Changing an antibody Fv against a Streptomyces zinc finger protein

The target, a treble clef zinc finger domain-containing protein from Streptomyces nodosus (possibly just one domain of it): MCGRTRSGNSRATPKPGRSLADLFPHVAAIWHPTLNGEVTPADVNPGSNKDRWWLCPRCRRAFLSTPHNRKRAALLCRSCSLS

The starting Fv: VH: QVQLQQSGPELVRPGASVKISCKASGYTFTFYNMNWVKQRPGQGLEWIGWIKPAIDFTKYNEKFKGKATLTVDKSSSTAFMQLSSLTSEDSAVYFCATLGKYRFHYWGQGTTVTVSS VL: DIVMTQAAFSNPVTLGTSASISCRSSKSVVHSDGNTLLYWYLQRPGQSPQLLIYRASNRYSGVPDRFSGSGSGTDFALRISRVEAEDVGVYYCGQGLGESFTFGTGTKLELK

This is the structural model for those sequences.
């Protein structure tokens, strides 16, 4: 029976169609492809307050932020947002 | 079903350039980086770099900076690698692959590049 | 970068016996979330590599249970019980920590 792991809190796993990737693809687009381990935008809720790595599309540097903040903010890192 | 379909074999002369392609299907192209890997005959696997298609951002193995250039065409879900200033050391099979994700590890069939005078 | 080291050849094995292939990393390949980002691949002659093991010890879908991965931190092993002729090929470890991906040097499994 194929399914999600039962070891974690069910609130930490998005429901089908409700992940960051599903609901906020423009935010998912700046997800850091390697620094988040095996965690992808399909594995996180858009409202998550857990720090994740992103790539700034302007300066191309990795930066930390939460999915919650990224879905509400400009896609740029703090430094590029201020300039 | 995820598939990475690469372009056909290339026979090229020293000093020329070649561009090979990797067409992705069965998943959302912009959500995952695309890796490129070199394998010389009888040799091991050597990571060249990756490209994140959504923002056209690349990371290279230092050995391949100046040799390989990674690009994408998002509208066709296709990744490209251009190899420049070809020498016999560039004769190899080149793979595209999704790597480093949990169970999301898919490989293209490989593209043979032969550099001969 | 993290260097992944393998012996070039396994000891030759007789069909139906077991083989063990080692991989050592120059640094820990454990992500801050606790997951070990170590993978094993088999490349059969003339084919693309295929994933066997992810997270050091988890078999990928469709991989026979005679393949098992073990280890932690920097020292890893792939064990193949009851070796079959179709297991002949080159085994690579790979690591995905940080911004690059690094393959081990490859270990050729040979039959006696």
């Amino acid at each position: 029976m194929c399914g999600r792991t039962r070891s974690g809190n069910s609130r930490a796993t998005p429901k089908p169609g409700r992940s960051l990737a599903d609901l906020f693809p423009h935010v998912a687009a700046i997800w850091h492809p390697t620094l988040n381990g095996e965690v992808t935008p399909a594995d996180v809720n858009p409202g998550s307050n857990k720090d994740r790595w992103w790539l700034c599309p302007r300066c191309r540097r990795a930066f930390l932020s939460t999915p919650h903040n990224r879905k509400r903010a400009a896609l740029l890192c703090r430094s590029c947002s201020l300039s | 079903q995820v598939q990475l379909q690469q372009s056909g074999p290339e026979l090229v002369r020293p000093g020329a350039s070649v561009k090979i392609s990797c067409k992705a299907s069965g998943y959302t192209f912009t959500f995952y980086n695309m890796n490129w890997v070199k394998q010389r005959p009888g040799q091991g696997l050597e990571w060249i770099g990756w490209i994140k298609p959504a923002i056209d951002f690349t990371k290279y193995n230092e050995k391949f900076k100046g040799k390989a250039t990674l690009t994408v065409d998002k509208s066709s879900s296709t990744a490209f690698m251009q190899l420049s200033s070809l020498t016999s050391e560039d004769s190899a099979v080149y793979f595209c692959a999704t790597l480093g994700k949990y169970r999301f590890h898919y490989w293209g069939q490989g593209t043979t590049v032969t550099v001969s005078s | 970068d993290i260097v992944m080291t393998q012996a070039a050849f396994s000891n030759p094995v007789t069909l139906g016996t077991s083989a063990s292939i080692s991989c050592r990393s120059s640094k820990s390949v454990v992500h801050s979330d606790g997951n070990t980002l170590l993978y094993w691949y088999l490349q059969r002659p003339g084919q693309s590599p295929q994933l066997l093991i992810y997270r050091a010890s988890n078999r990928y879908s469709g991989v026979p249970d005679r393949f098992s991965g073990s280890g932690s931190g920097t020292d890893f092993a792939l064990r193949i019980s009851r070796v079959e002729a179709e297991d002949v090929g080159v085994y690579y470890c790979g690591q995905g920590l940080g911004e690059s991906f690094t393959f081990g040097t490859g270990t050729k499994l040979e039959l006696k």

The site centers on a target loop running from Trp31 to Thr40, flanked by helical residues such as Ala21, Pro25 and Ala29 and by strand residues Leu55 and Arg60. Antibody residues are marked VH or VL and numbered sequentially along each chain; all others belong to the target. Every structure and outcome here is a model's prediction, plausible but untested by experiment. Each trial starts from, and is compared with, the best design so far, the incumbent.

1. VL tyrosine 39 goes to histidine and VL arginine 55 to isoleucine. Both old residues lie against Glu38, the tyrosine making a hydrogen bond and the arginine a salt bridge. The variant ranks far lower, with no reliable pose. The acid probably needs polar partners that a shorter ring and a hydrocarbon cannot replace.

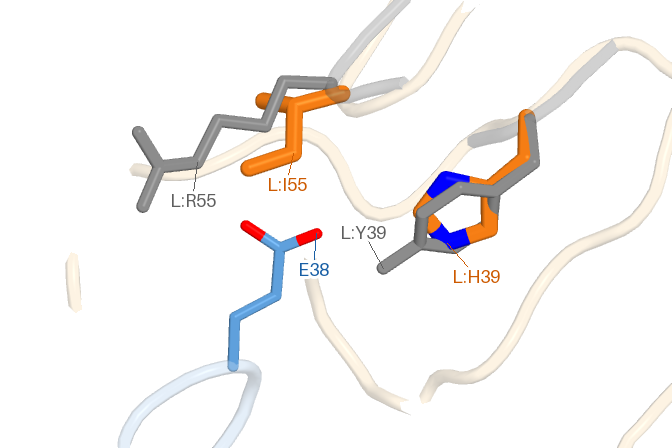
VL tyrosine 39 to histidine and arginine 55 to isoleucine, overlaid on the earlier pose at Glu38, with old side chains gray, new ones orange and target residues blue. Dashes in these pictures mark polar contacts in a single prediction; the discussion ignores those that don't recur across predictions.

2. VH phenylalanine 31, resting on Ala21 and Pro25, becomes leucine, and VL leucine 37, against Gly37 and Glu38, becomes phenylalanine. The pair is predicted to be harmful, and the placement turns uncertain. Lost coverage of the helix or crowding at the loop could be responsible.

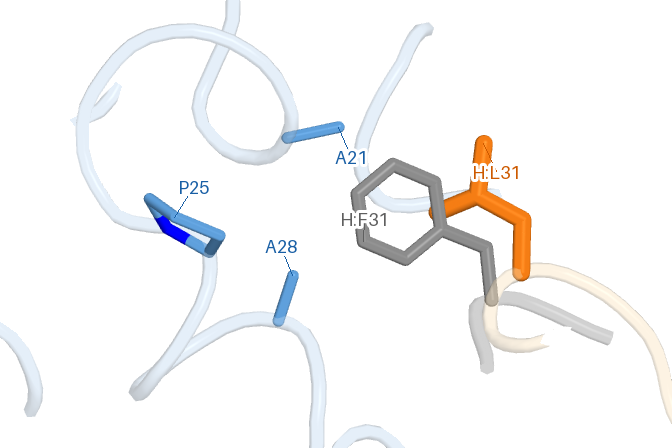
VH phenylalanine 31 to leucine, overlaid on the earlier pose near Ala21, Pro25 and Ala28.

3. Next come VH tryptophan 50 to glutamate and VH phenylalanine 57 to aspartate. The tryptophan covers Pro33 and Thr34, and the phenylalanine meets Leu55 and Arg60. This is computed to be highly unfavorable, leaving no clear binding mode. Acids likely make poor substitutes for rings on these largely nonpolar surfaces, even with Arg60 nearby.

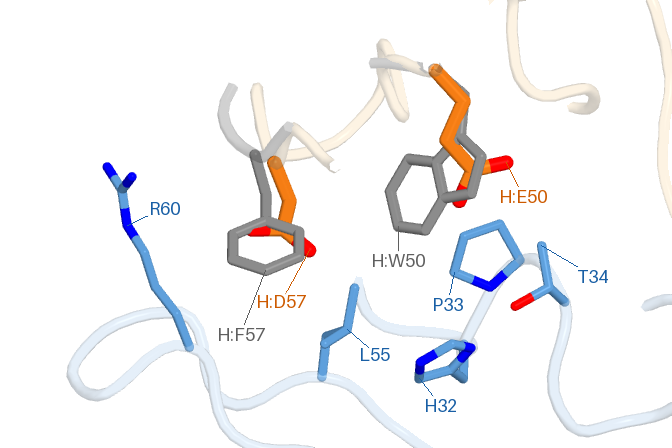
VH tryptophan 50 to glutamate and phenylalanine 57 to aspartate, overlaid on the earlier pose by Pro33, Thr34, Leu55 and Arg60.

4. In CDR-H3, VH leucine 99 changes to glutamine and VH glycine 100 to asparagine. The leucine has no lasting contact, while the glycine grazes Gly37 and Glu38. The result ranks higher and becomes the incumbent. VH Gln99 hydrogen-bonds to the Pro33 backbone, and VH Asn100 brushes Thr40. VH Lys101 leaves Pro33 and Thr40 for a salt bridge with Asp43. This redistribution of polar contacts may explain the gain, though neither change is tested alone.

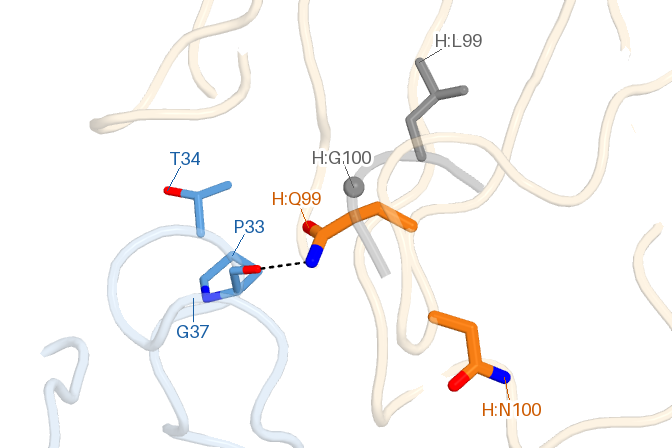
VH leucine 99 to glutamine and glycine 100 to asparagine, beside Pro33, Thr34 and Gly37.

5. This trial takes VH aspartate 56 to serine and VL framework tyrosine 54 to tryptophan. They only skim Arg60 and Glu38, respectively. The changes are predicted to be very damaging, and no dependable pose emerges. Such faint contacts do not explain the drop, although tryptophan might crowd the residues around Glu38.

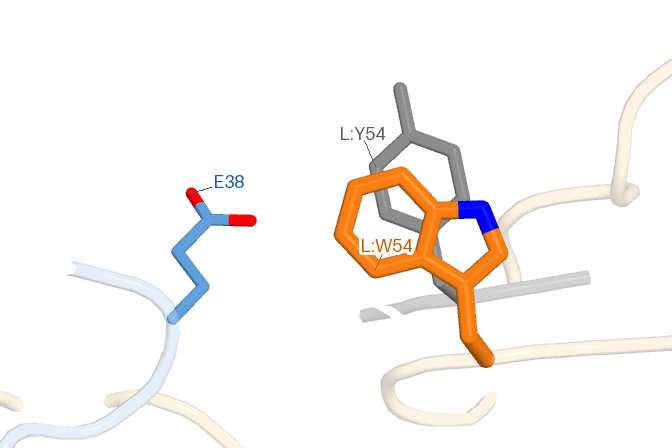
VL tyrosine 54 to tryptophan, near Glu38.

6. VH tryptophan 50, over Pro33 and Thr34, and VH lysine 101, paired with Asp43, both become histidine. The design ranks much lower and cannot be placed with confidence. Histidine offers less surface than tryptophan and is shorter than lySine and mostly uncharged, so either contact could suffer.

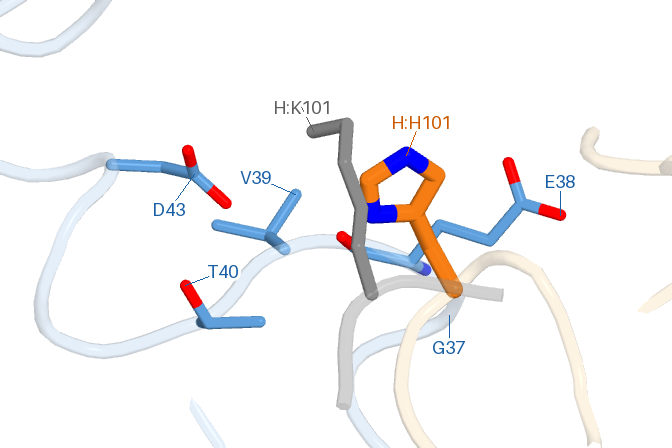
VH lysine 101 to histidine, overlaid on the earlier pose near Glu38, Thr40 and Asp43.

7. The changes are VL histidine 31 to lysine and VL tyrosine 54 to valine. The histidine hydrogen-bonds to the backbone of Leu35 and Gly37 and lies against Asn36; the tyrosine grazes Glu38. The outcome is computed to be strongly unfavorable. The Fv docks differently, with VL Lys31 hydrogen-bonding to Thr40 and forming a salt bridge with Asp43, and VL Val54 making no stable contact. The new bonds apparently fail to replace the original fit along the loop.

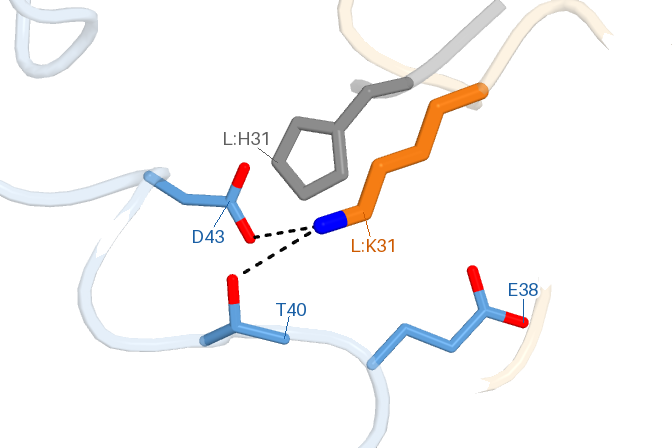
VL histidine 31 to lysine, with the old binder overlaid on the new pose by Glu38, Thr40 and Asp43.

8. VH lysine 101 becomes glutamine and VL arginine 55 becomes aspartate. The old residues form salt bridges with Asp43 and Glu38, respectively. Predicted to be severely harmful, the pair yields no trustworthy pose. Both positive charges are gone, and the new acid would probably repel Glu38.

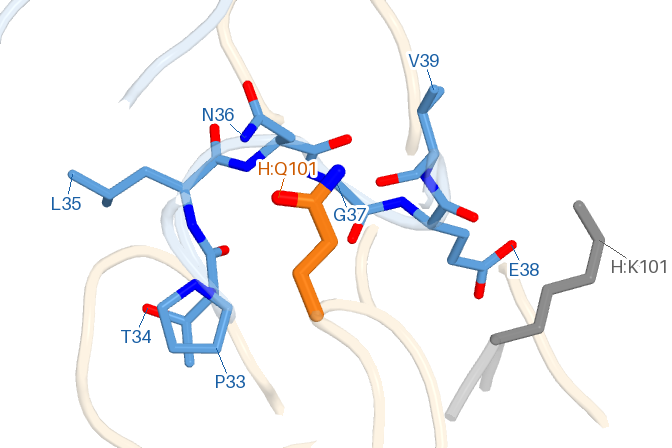
VH lysine 101 to glutamine, overlaid on the earlier pose along the loop from Pro33 to Val39.

9. VH tyrosine 32, which leans on Thr40, changes to lysine, and VH glutamine 99, bonded to the Pro33 backbone, returns to leucine. The variant ranks well below the incumbent, its pose unresolved. Since the starting design docks with VH Leu99, the lost ring is the likelier cause.

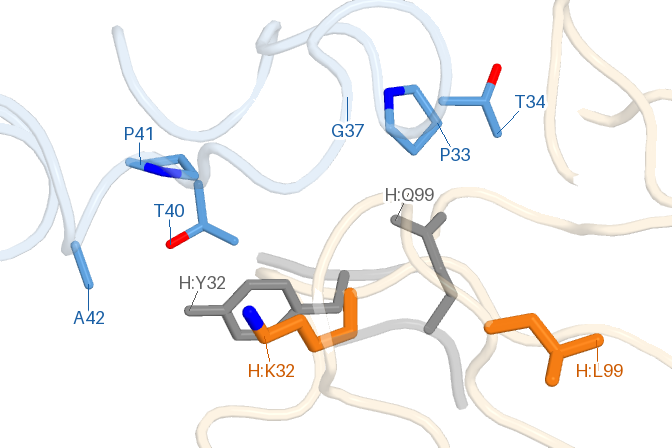
VH tyrosine 32 to lysine and glutamine 99 to leucine, overlaid on the earlier pose near Pro33 and Thr40.

10. Here VH lysine 101 goes to serine and VH tyrosine 102 to leucine. The former pairs with Asp43 and the latter lies against Glu38. The combination is predicted to be badly damaging, with no convincing pose. Every replacement of VH Lys101 has fared poorly, suggesting its charge or reach matters, but each came with another change.

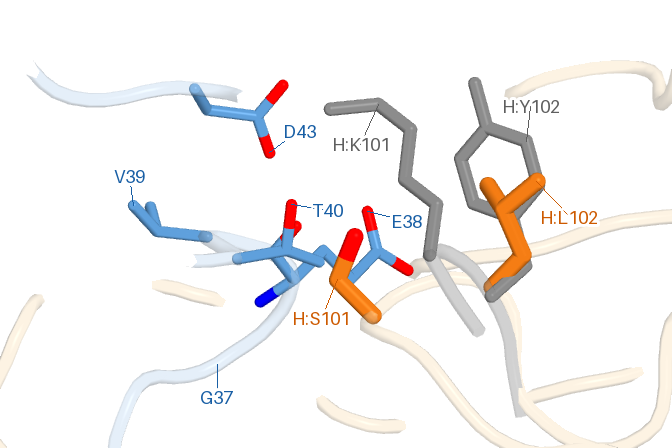
VH lysine 101 to serine and tyrosine 102 to leucine, overlaid on the earlier pose by Glu38 and Asp43.

11. VH phenylalanine 31 becomes tyrosine and VH arginine 103 becomes glycine. The ring sits on Ala21, Pro25 and Ala28, and the arginine hydrogen-bonds to the Thr34 backbone. The design ranks far lower and lacks a settled pose. A hydroxyl may suit that nonpolar patch poorly, or glycine may loosen CDR-H3.

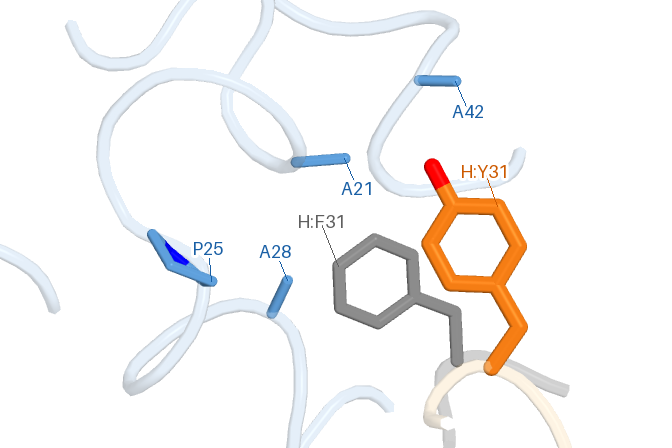
VH phenylalanine 31 to tyrosine, facing Ala21, Pro25 and Ala28.

12. VH phenylalanine 31 to tyrosine, at the same helical patch, is now paired with VH tyrosine 32 to methionine, next to Thr40. This is computed to be very unfavorable, and the docking is uncertain. The added hydroxyl is a recurring suspect, but so is losing the ring at VH 32.

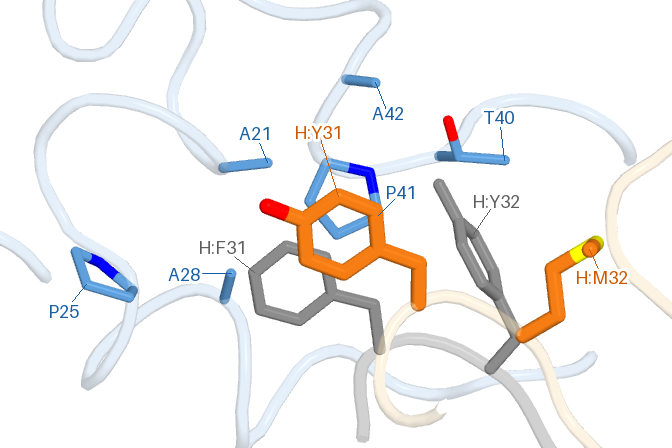
VH phenylalanine 31 to tyrosine and tyrosine 32 to methionine, overlaid on the earlier pose near Ala21, Pro25 and Thr40.

13. VH threonine 30 changes to alanine and VH lysine 52 to tyrosine. The threonine has no regular contact; the lysine hydrogen-bonds to the backbone of Ala29 and Trp31 and touches Ile30 and Pro33. The pair is predicted to be advantageous, making this the incumbent. VH Tyr52 keeps those bonds, adds one to the Ala28 backbone and rests on Ala29 and Pro33. VH Phe31 also reaches Ala29, while VH Ala30 stays clear of the target. A snugger fit against the helix is plausible, but the credit cannot be divided.

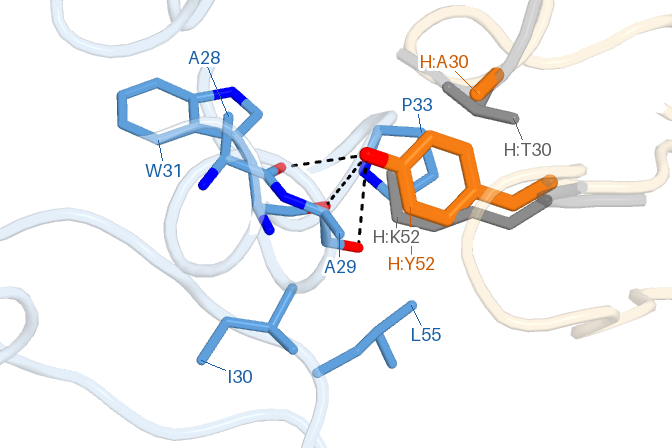
VH lysine 52 to tyrosine and threonine 30 to alanine, near Ala28, Ala29, Trp31 and Pro33.

14. VH phenylalanine 31, spanning Ala21, Pro25, Ala28 and Ala29, goes to leucine, and VH phenylalanine 57, on Leu55 and Arg60, goes to tyrosine. The changes are predicted to be tolerated, ranking about level, so the incumbent stays. VH Leu31 retains only Ala28 and Ala29, VH Tyr57 keeps the old ring's partners, and VH Ile55 gains Pro57. This casts suspicion on VL Phe37 in trial 2, although the background differs.

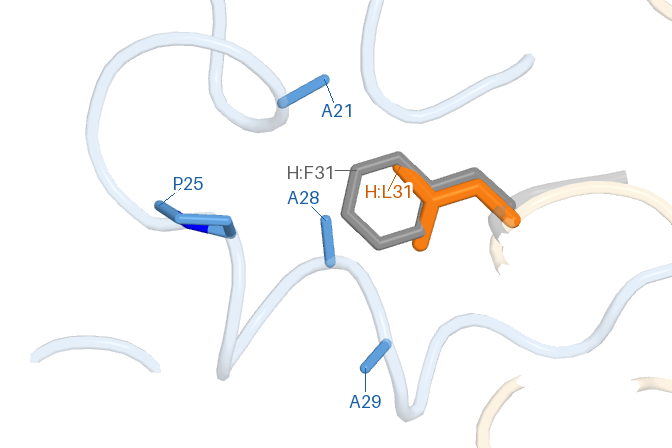
VH phenylalanine 31 to leucine, beside Ala21, Pro25, Ala28 and Ala29.

15. VH tyrosine 52 reverts to lysine and VH glutamine 99 to leucine. The tyrosine bonds to the backbone of Ala28, Ala29 and Trp31, while the glutamine now merely brushes Pro33, Thr34 and Gly37. The ranking hardly moves, and the incumbent remains. VH Lys52 bonds to Ala29 and Trp31, VH Leu99 has no lasting contact, and VH Lys101 regains Thr40. Neither replaced residue seems essential, which cautions against crediting them alone for the earlier gains.

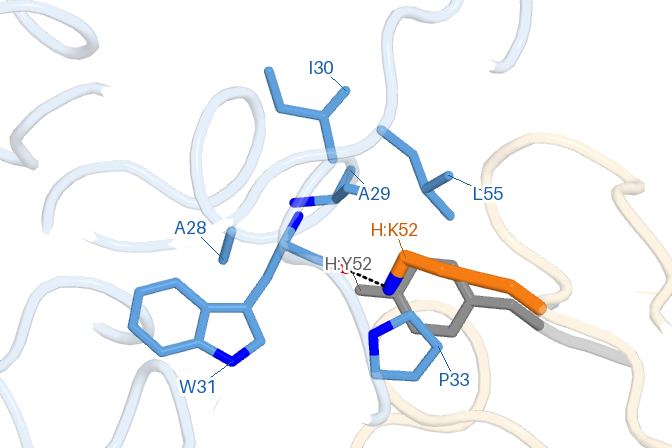
VH tyrosine 52 to lysine, near Ala28, Ala29, Trp31 and Pro33.

16. VH tyrosines 32 and 52 both become phenylalanine. The first touches Thr40; the second covers Ala29 and Pro33 and bonds to the nearby backbone. Predicted to be harmless but no improvement, the pair is not kept. VH Phe32 holds Thr40, while VH Phe52 loses the hydrogen bonds but rests on Ala29, Pro33 and Leu55. VH Arg103 gains bonds to the backbone of Thr34 and Gly37. The hydroxyls appear dispensable, perhaps because the new contacts compensate.

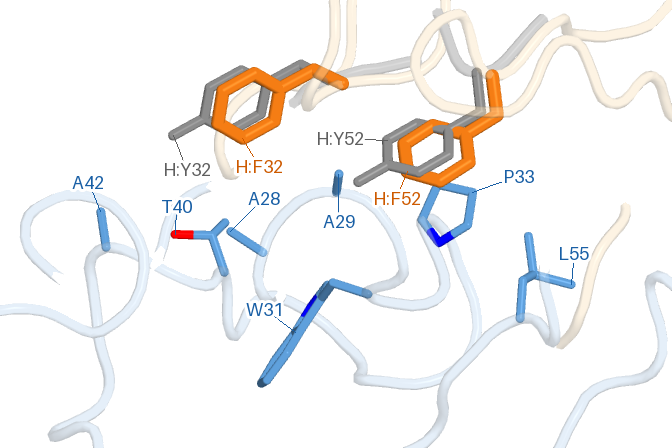
VH tyrosines 32 and 52 to phenylalanine, by Ala29, Pro33, Thr40 and Leu55.

17. VH asparagine 33, against Pro33, changes to aspartate, and VH aspartate 56, grazing Arg60, changes to glycine. The variant ranks higher and takes over as incumbent. VH Asp33 still meets Pro33, VH Gly56 has no stable contact, and VH Phe57 extends onto Cys56 and Pro57. Glycine may let CDR-H2 settle closer, though its effect is not isolated. Aspartate at VH 56 is evidently unnecessary here, pointing toward VL Trp54 in trial 5.

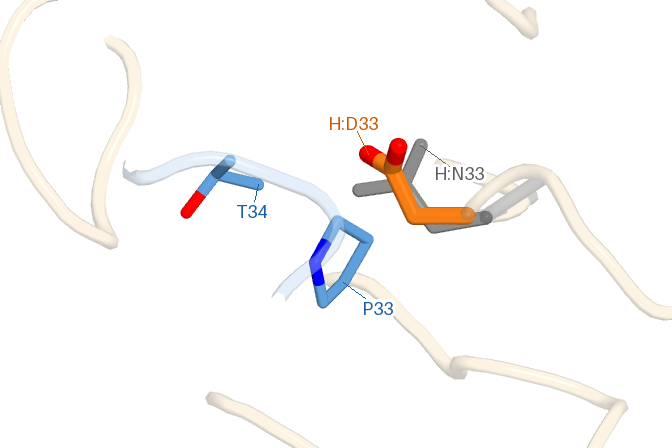
VH asparagine 33 to aspartate, next to Pro33 and Thr34.

That design is the overall best, ranking far above the start with a confidently predicted interface. It carries VH Ala30, Asp33, Tyr52, Gly56, Gln99 and Asn100, with VL unchanged.

Its sequence: VH: QVQLQQSGPELVRPGASVKISCKASGYTFAFYDMNWVKQRPGQGLEWIGWIYPAIGFTKYNEKFKGKATLTVDKSSSTAFMQLSSLTSEDSAVYFCATQNKYRFHYWGQGTTVTVSS VL: DIVMTQAAFSNPVTLGTSASISCRSSKSVVHSDGNTLLYWYLQRPGQSPQLLIYRASNRYSGVPDRFSGSGSGTDFALRISRVEAEDVGVYYCGQGLGESFTFGTGTKLELK

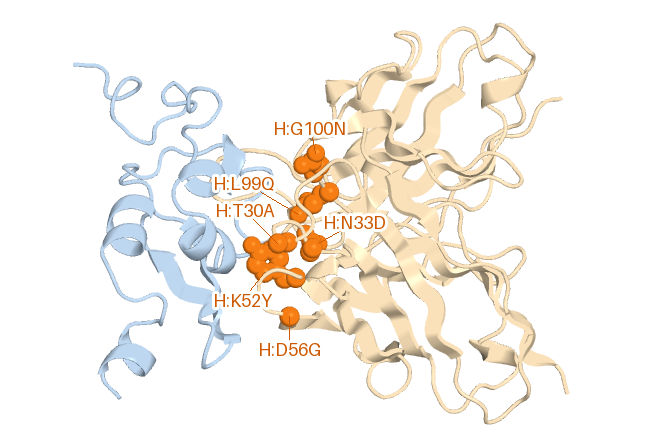
The final complex, with the target pale blue, the binder pale orange and side chains that differ from the start as orange spheres.

So what does this target want? The changes came in pairs, so advice on single positions is inference. Around Glu38, the predictions favor a positive charge at VL 55 and a hydrogen-bonding tyrosine at VL 39, flanked by VL Leu37 and VH Tyr102. They favor keeping VL His31 and Gly98 along the loop, and VL Glu99 bonded to His32.

On VH, the predictions favor tryptophan at 50 over Pro33, an aromatic ring at 32 against Thr40 and another at 57 against Leu55 and Arg60. Phenylalanine or leucine suits VH 31 on the helix, while VH 52 accepts tyrosine, phenylalanine or lysine. VH Lys101 and Arg103 look worth retaining, although neither has a steady contact in the final model.

The predictions disfavor acids in place of VH Trp50 and Phe57, removing the positive charge beside Glu38, and tyrosine at VH 31. They also counsel against replacing VL Tyr54, slight as its contact looks.